Engineer: The target is an SMI1/KNR4 family protein from Pseudomonadaceae, or possibly one domain of it. Its sequence is: MKEQLVELISKISSGCMGAEEIEQIASDAAQAYADPQAFLQANPDINYDDSFPIPLGEWVVVGSLPDIVLFQADSYDQLFEQIVASFGKDVAFVLKPKDLRKVEPLKALNRIQVQMSSLYPEKGGYVLVDFSEPLDDELQIALVYTCDLERVMALCVEIGIYAAPAYESLRAELSE

The starting design is a 65-residue minibinder: GKLSLQAILFQAAHAFWKALIEAGVSPEDRRRLIRAFRAILREAKKEIQAEFPDEWGEGDYRRPR

The predicted pose of the binder on its target:
């Protein structure tokens, strides 16, 4: 479990996190998966119980990821603002957050996805990935290099964390 | 060990969500309230990081070039 978590966190962070931090988060999450009650006893300040929709181990992973690794937003313009900010001045984006307001969700998401697909072409750009289950209708998105997507998906299946390319997931939801 | 600022704010959002459920707040009202609360937490995070950059700044997190 720990080894799969190390690889997952490393790949979903897309180079933003150091190995020591990844190891520590993976170790904590593996303990939380293996014995949730013992983990809660050892960490009494954690406000977790069975009312949450995800296992404690998954909750530890999601809660430990930095906000430039796991974006949480209430709208696609807010999501893209955070994404742009996470690149600082290293990348100039043609797409602007205002171009995502008053646009239907699937089109807004497609515009972001096309923009992110153009970065770092040797890695195939980034894919926006729905990662885990948010508290409500919150957007909860990781940027994953296209070259790592298949492995991230396989690790998520093995560990039991929900992950899906965000565009395909939204398209499927809307076509039901 | 010492919780990161991200982990602290994550726990705060979850505590608020749990309290809304326990108080019997409707799903629609919970959605409105958690979105407002997250907006407040996001602004608070920015202020804390600006005021205490050595302790709580963005620090070592950078996108690789």
């Amino acid at each position: 479990m720990k080894e799969q978590l190390v690889e997952l966190i490393s790949k979903i962070s897309s180079g933003c996190m150091g190995a020591e931090e990844i190891e520590q988060i993976a170790s904590d999450a593996a303990q939380a998966y293996a014995d949730p009650q013992a983990f809660l006893q050892a960490n009494p300040d954690i406000n977790y119980d069975d009312s949450f929709p995800i296992p404690l181990g998954e909750w530890v992973v999601v809660g430990s990821l930095p906000d430039i690794v796991l974006f949480q937003a209430d709208s696609y313009d807010q999501l893209f603002e955070q994404i742009v900010a996470s690149f600082g001045k290293d990348v100039a984006f043609v797409l602007k957050p205002k171009d995502l307001r008053k646009v239907e969700p699937l089109k807004a998401l497609n515009r972001i996805q096309v923009q992110m697909s153009s970065l770092y072409p040797e890695k195939g750009g980034y894919v926006l990935v729905d990662f885990s289950e948010p508290l409500d209708d919150e957007l909860q998105i990781a940027l994953v290099y296209t070259c790592d997507l298949e492995r991230v998906m396989a690790l998520c299946v093995e560990i039991g964390i929900y992950a899906a390319p965000a565009y395909e997931s939204l398209r499927a939801e809307l076509s039901e | 060990g010492k919780l990161s600022l991200q982990a602290i704010l994550f726990q705060a959002a979850h505590a608020f969500w749990k309290a809304l459920i326990e108080a019997g707040v409707s799903p629609e009202d919970r959605r409105r309230l958690i979105r407002a609360f997250r907006a407040i937490l996001r602004e608070a995070k920015k202020e804390i990081q600006a005021e205490f950059p050595d302790e709580w700044g963005e620090g070592d997190y950078r996108r690789p070039r």

What is the site like?

Analyst: The target offers a largely nonpolar patch around Phe52, Trp59, Val60 and Gly63, facing the binder's first helix. Acidic target residues, including Asp67, Asp74, Asp136, Asp137 and Glu138, face the second helix, and the binder's tail lies near target Cys16 and Ile68. All structures and changes in binding here are computed predictions, with no measurement to confirm them.

Engineer: Does changing binder lysine 45 to tyrosine reduce binding to the target?

Analyst: Yes, it is predicted to reduce it. Lys45, in the second helix, forms a salt bridge with target Asp67, whereas tyrosine only grazes that residue. Losing the charge pair is the likely cost, despite a new contact between binder Gln11 and target Ile46. The starting design remains the current lead.

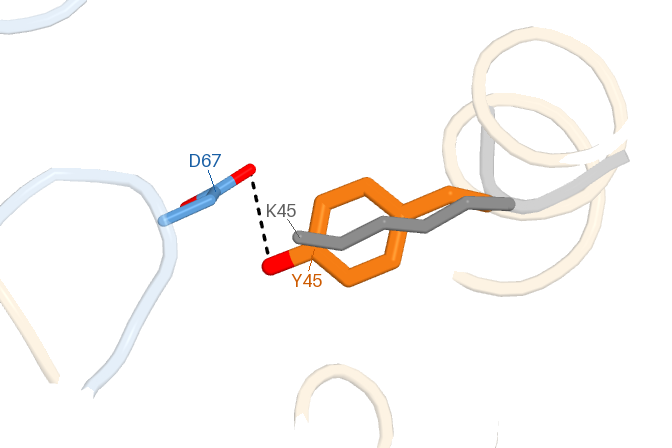
Lysine 45 to tyrosine beside target Asp67, with the old side chain in gray, the new one in orange and the target in blue. Each close-up shows one of several predicted models, with close polar atoms joined by dashes; the text goes by what most predictions agree on, which may be fewer bonds.

Engineer: Is the candidate with arginine 31 to histidine a better binder than the current lead?

Analyst: Yes, it is predicted to be the better binder. Arg31, in the second helix, makes salt bridges with target Asp136 and Asp137. Histidine instead hydrogen-bonds to Asp136 and rests against Asp137, while binder Arg35 gains a hydrogen bond to the backbone of target Asp74. In this setting, hydrogen bonds may make up for the lost charge pairs. His31 is carried forward.

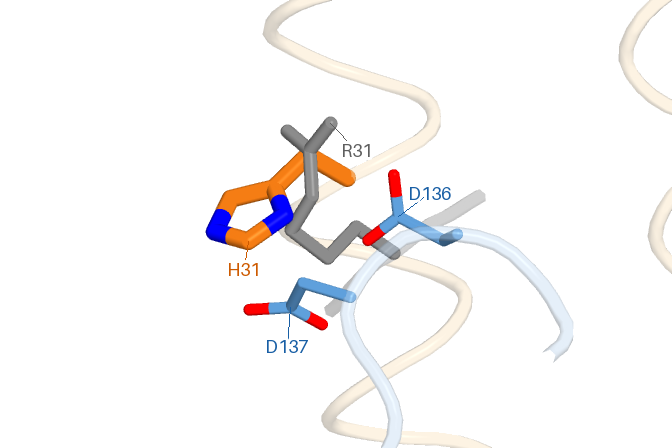
Arginine 31 to histidine, with target Asp136 and Asp137.

Engineer: With glycine 1 to methionine and alanine 7 to phenylalanine, does the binder become less sticky toward the target?

Analyst: No, it is expected to become stickier. Gly1 has no lasting contact, but methionine reaches target Asp28, Phe39, Ile46 and Val60, with a backbone hydrogen bond to Asn43. In the first helix, Ala7 touches target Gly63 and shares a backbone hydrogen bond with it; phenylalanine spreads across Trp59, Val60, Gly63 and Ser64. Both larger side chains plausibly bury more nonpolar surface, though neither can be credited alone. Both join the current lead.

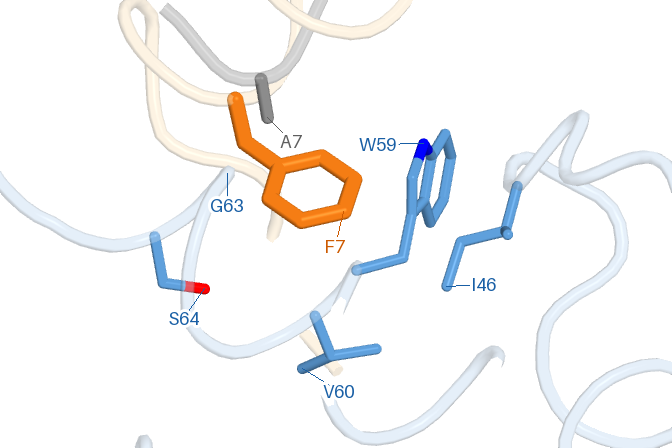
Alanine 7 to phenylalanine, with target Ile46, Trp59, Val60, Gly63 and Ser64.

Engineer: Choose one label for leucine 3 to arginine with glutamate 58 to valine: beneficial, detrimental or neutral.

Analyst: Neutral, by prediction. Both sit in binder loops. Leu3 leans on target Asp45, and arginine turns that into a salt bridge while hydrogen-bonding to Asn43. Valine removes the negative charge that Glu58 holds near target Asp67, but finds no partner. These apparent gains may be offset nearby, since binder Met1 loses target Asn43 and Ile46, and binder Phe7 loses Val60. Neither substitution is kept.

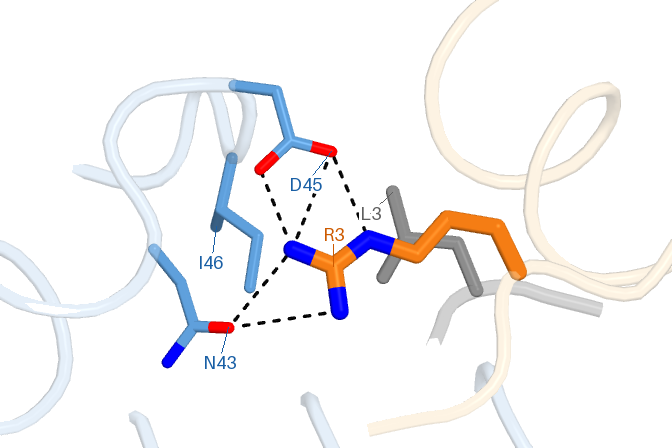
Leucine 3 to arginine, with target Asn43, Asp45 and Ile46.

Engineer: Does histidine 31 to arginine, together with isoleucine 34 to methionine, reduce binding?

Analyst: No, it increases predicted binding. In the current lead, His31 hydrogen-bonds to target Asp136 and Asp137; the restored arginine simply lies against them. A helical turn away, Ile34 sits against target Leu135 and Asp136, which methionine only brushes. Those local contacts do not explain the gain. New salt bridges, from binder Arg30 to target Asp136 and binder Arg38 to target Asp137, may contribute. Both substitutions are carried forward, but the pair does not show that arginine itself beats histidine.

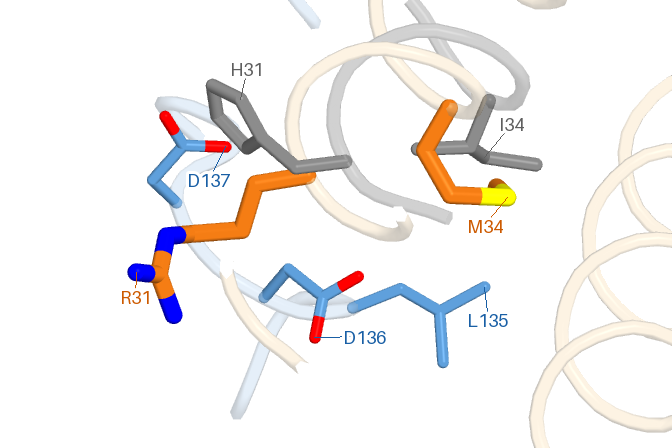
Histidine 31 to arginine and isoleucine 34 to methionine, with target Leu135, Asp136 and Asp137.

Engineer: Is the arginine 38 to tyrosine version a better binder than the current lead?

Analyst: No, they are predicted to be on par. From the second helix, Arg38 forms salt bridges with target Asp74, Asp137 and Glu138. Tyrosine lies against Gln72 and Glu138 and hydrogen-bonds to the latter, so its ring and hydroxyl seem to compensate for the missing charge. Arg38 stays.

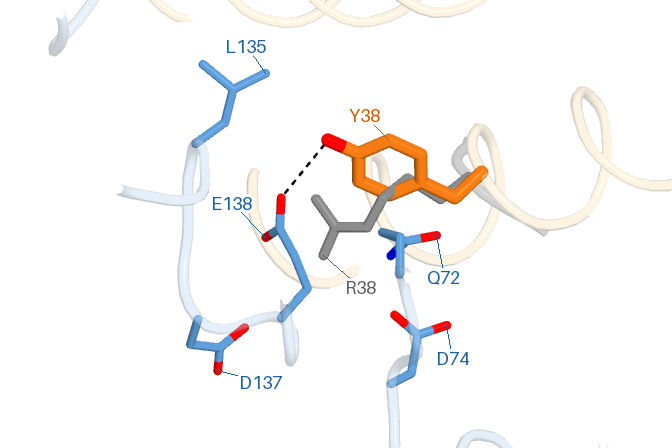
Arginine 38 to tyrosine, with target Gln72, Asp74, Asp137 and Glu138.

Engineer: With methionine 1 to serine and tryptophan 17 to arginine, does the binder become less sticky?

Analyst: Yes, less sticky, as modelled. Serine gives up the hold of Met1 on target Asp28, Phe39 and Val60, and hardly reaches Asn43. In the first helix, Trp17 contacts target Phe52 and Leu135 and hydrogen-bonds to Asp136. Arginine keeps Leu135 and forms a salt bridge with Asp136, but loses Phe52. Binder His14 also loses its hydrogen bond to target Trp59. Reduced nonpolar contact is a plausible cause, though the blame cannot be divided. The current lead is unchanged.

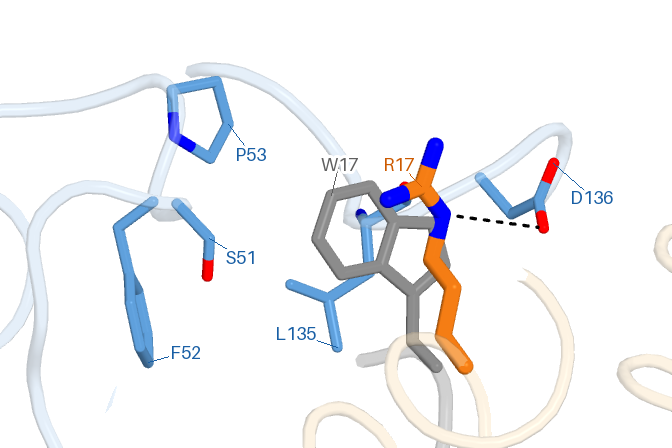
Tryptophan 17 to arginine, with target Phe52, Leu135 and Asp136.

Engineer: Which label fits arginine 62 to phenylalanine with arginine 63 to glycine: beneficial, detrimental or neutral?

Analyst: Neutral is the prediction. In the binder's tail, Arg63 contacts target Cys16, Ser86 and Phe87, and hydrogen-bonds to Ser86 and the Ile68 backbone. Glycine replaces all that with a backbone hydrogen bond to Gly15. Binder Arg62 only skims the target, whereas Phe62 meets target Gly18 and bonds backbone to backbone with Cys16. The tail appears to find a comparable arrangement. Neither substitution is kept.

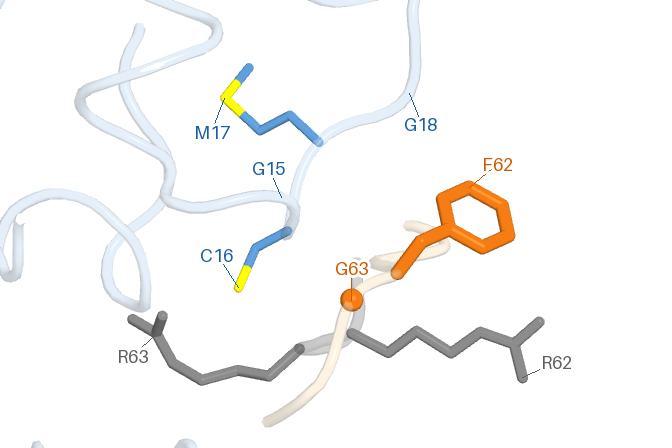
Arginine 62 to phenylalanine and arginine 63 to glycine, with the old binder laid onto the new pose beside target Gly15, Cys16, Met17 and Gly18.

Engineer: Does arginine 42 to aspartate reduce binding?

Analyst: No, predicted binding holds. Arg42, in the second helix, has a salt bridge with target Asp74 and hydrogen bonds to Gln78 and the Gln72 backbone. Aspartate makes no stable contact. Target Asp137 also trades its salt bridge with binder Arg38 for one with Arg31. The contacts do not explain why reversing the charge is tolerated. Arg42 stays.

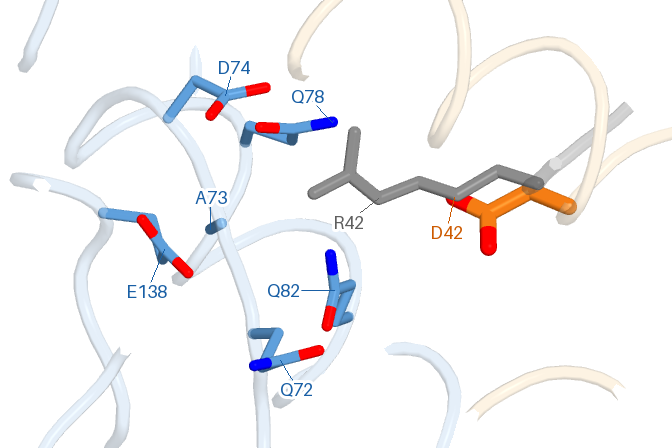
Arginine 42 to aspartate, with target Gln72, Asp74 and Gln78.

Engineer: Does arginine 63 to lysine make a better binder than the current lead?

Analyst: No, their computed binding is on par. Lysine keeps the charge but loses the arginine's hydrogen bonds, retaining just a faint contact with target Cys16. Neighbouring binder Arg62 takes over the contact with Cys16 and the hydrogen bond to the target's Ile68 backbone, which may cover the loss. The current lead stands.

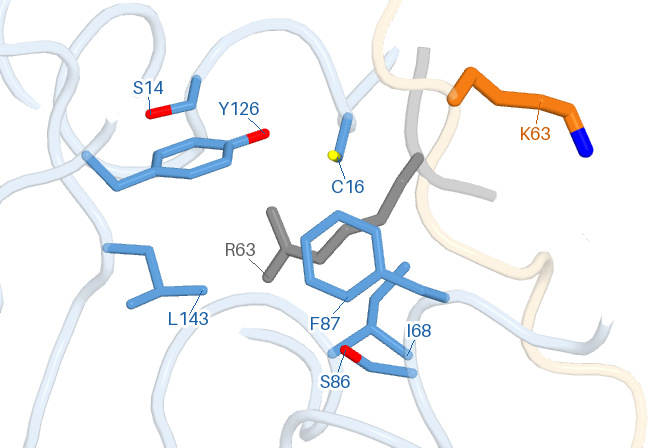
Arginine 63 to lysine, with target Cys16, Ile68, Ser86 and Phe87.

Engineer: If leucine 3 to isoleucine accompanies arginine 63 to lysine, does the binder become less sticky?

Analyst: No, it is expected to be about equally sticky. Isoleucine trades the leucine's contact with target Asp45 for glancing ones with Asp45 and Ile46. Binder Lys63 again lets go of most of its site while Arg62 steps in. Since lysine alone is also neutral, the substitution at position 3 seems to matter little. Neither is adopted.

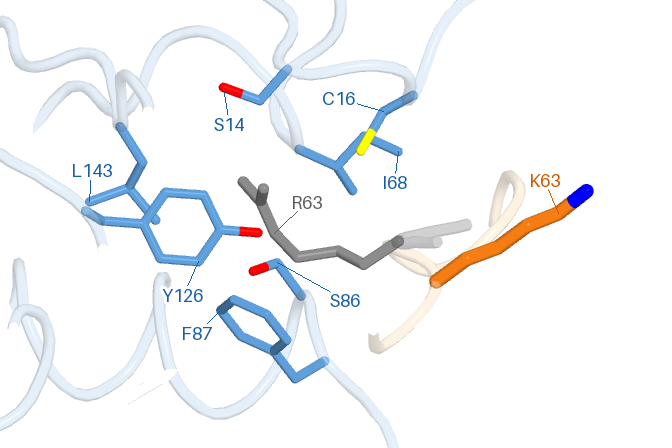
Arginine 63 to lysine in this candidate, near target Cys16, Ile68, Ser86 and Phe87.

Engineer: Is arginine 35 to asparagine with tyrosine 61 to tryptophan beneficial, detrimental or neutral?

Analyst: Neutral, as predicted. In the second helix, asparagine keeps the contact of Arg35 with target Asp74 and exchanges a salt bridge to Asp137 for a hydrogen bond to Gln78. In the tail, Tyr61 hydrogen-bonds to target Glu21 and nestles against it, Pro66 and Ile68; tryptophan merely grazes Ile68 and Ser86. New contacts from binder Gln6 to target Pro66 and Asp67 may balance the losses. The current lead is retained.

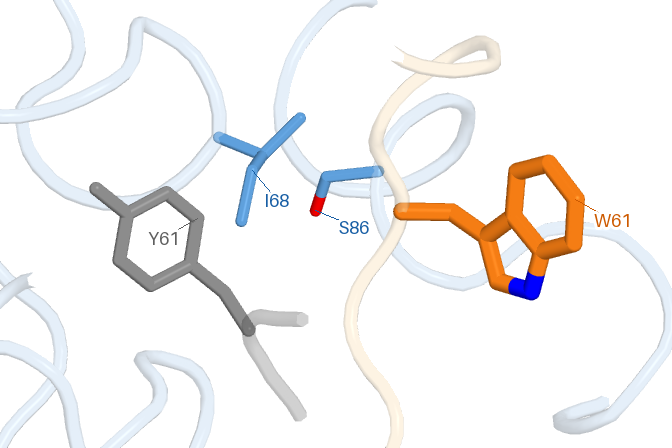
Tyrosine 61 to tryptophan, with the old binder laid onto the new pose beside target Ile68 and Ser86.

Engineer: Does leucine 3 to phenylalanine, with phenylalanine 7 to tyrosine, reduce binding?

Analyst: Yes, it reduces modelled binding. Binder Phe3 keeps the contact with target Asp45 and adds Ile46. Binder Tyr7 still meets target Trp59 and Gly63, but loses Val60 and Ser64. Its hydroxyl may fit poorly on this mostly nonpolar patch, although the bulkier residue at position 3 could also be responsible. Neither is carried forward.

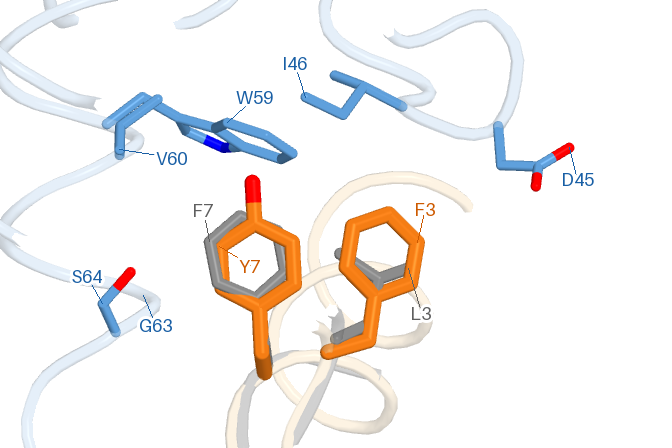
Leucine 3 to phenylalanine and phenylalanine 7 to tyrosine, with target Asp45, Ile46, Trp59, Val60, Gly63 and Ser64.

Engineer: Is the arginine 63 to proline candidate a better binder than the current lead?

Analyst: No, the prediction puts them level. Proline cannot donate the arginine's hydrogen bonds and keeps only the contact with target Cys16. Binder Arg62 now forms a salt bridge with target Glu21 and settles against Pro66 and Ile68, as binder Tyr61 releases Glu21 and Pro66. The tail again seems to compensate by rearranging. Arg63 stays.

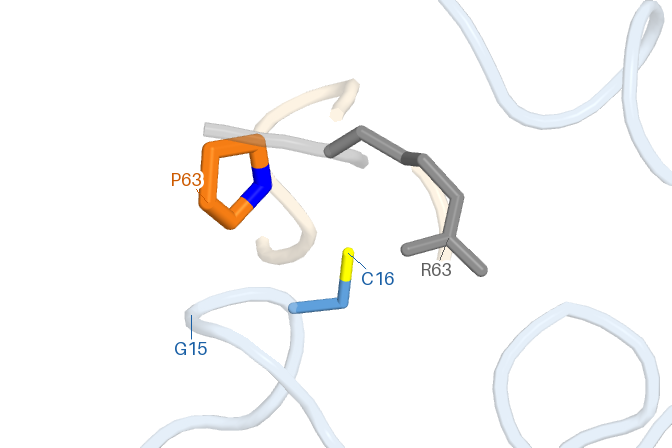
Arginine 63 to proline, with the old binder laid onto the new pose beside target Gly15 and Cys16.

Engineer: With arginine 42 to histidine, does the binder become less sticky?

Analyst: No, it is predicted to be about as sticky. The shorter histidine loses the arginine's links to target Gln72, Asp74 and Gln78 and forms no lasting replacement. Together with the aspartate result, this suggests that position 42 adds little overall, perhaps because its polar bonds to the target only replace bonds to water. The substitution is not kept.

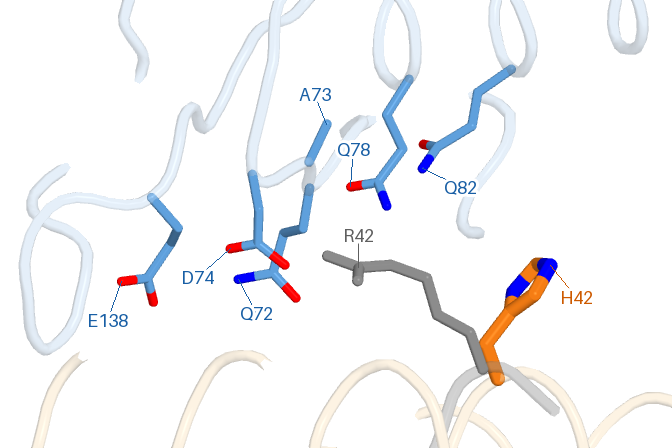
Arginine 42 to histidine, with target Gln72, Asp74 and Gln78.

Engineer: Which design is best overall?

Analyst: The current lead, which has a confidently modelled interface and is predicted to bind far better than the start. It carries glycine 1 to methionine, alanine 7 to phenylalanine and isoleucine 34 to methionine, with position 31 back at arginine. Its sequence is: MKLSLQFILFQAAHAFWKALIEAGVSPEDRRRLMRAFRAILREAKKEIQAEFPDEWGEGDYRRPR

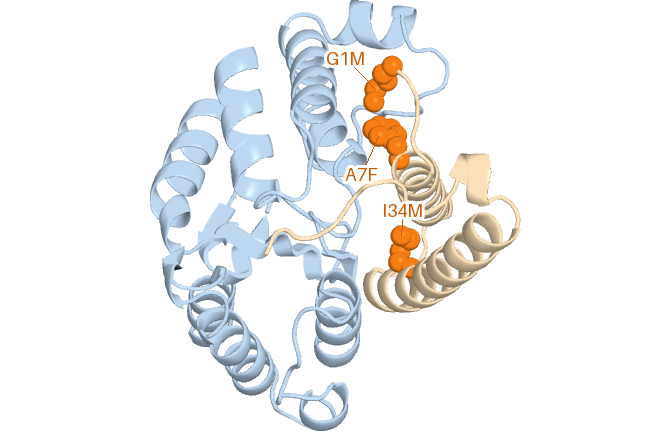
The whole final complex, with the target in pale blue, the binder in pale orange and the side chains that differ from the start as orange spheres.

Engineer: What does this target want from a binder?

Analyst: The predictions favor large nonpolar side chains at binder positions 1 and 7: methionine against target Phe39 and Val60, and phenylalanine over Trp59 and Gly63. Binder Phe10, His14 and Trp17 extend that cover toward target Phe52 and Leu135. Along the acidic side, they favor binder Lys45 opposite target Asp67, and binder Met34 combined with Arg31. Binder position 38 accepts either arginine or tyrosine, while positions 42 and 63 tolerate very different side chains, however well connected their arginines look.

They argue against tyrosine at binder position 45, Ser1 combined with Arg17, and Phe3 combined with Tyr7. Much of the evidence comes from paired substitutions, but it points toward covering the nonpolar patch and keeping a positive charge beside target Asp67.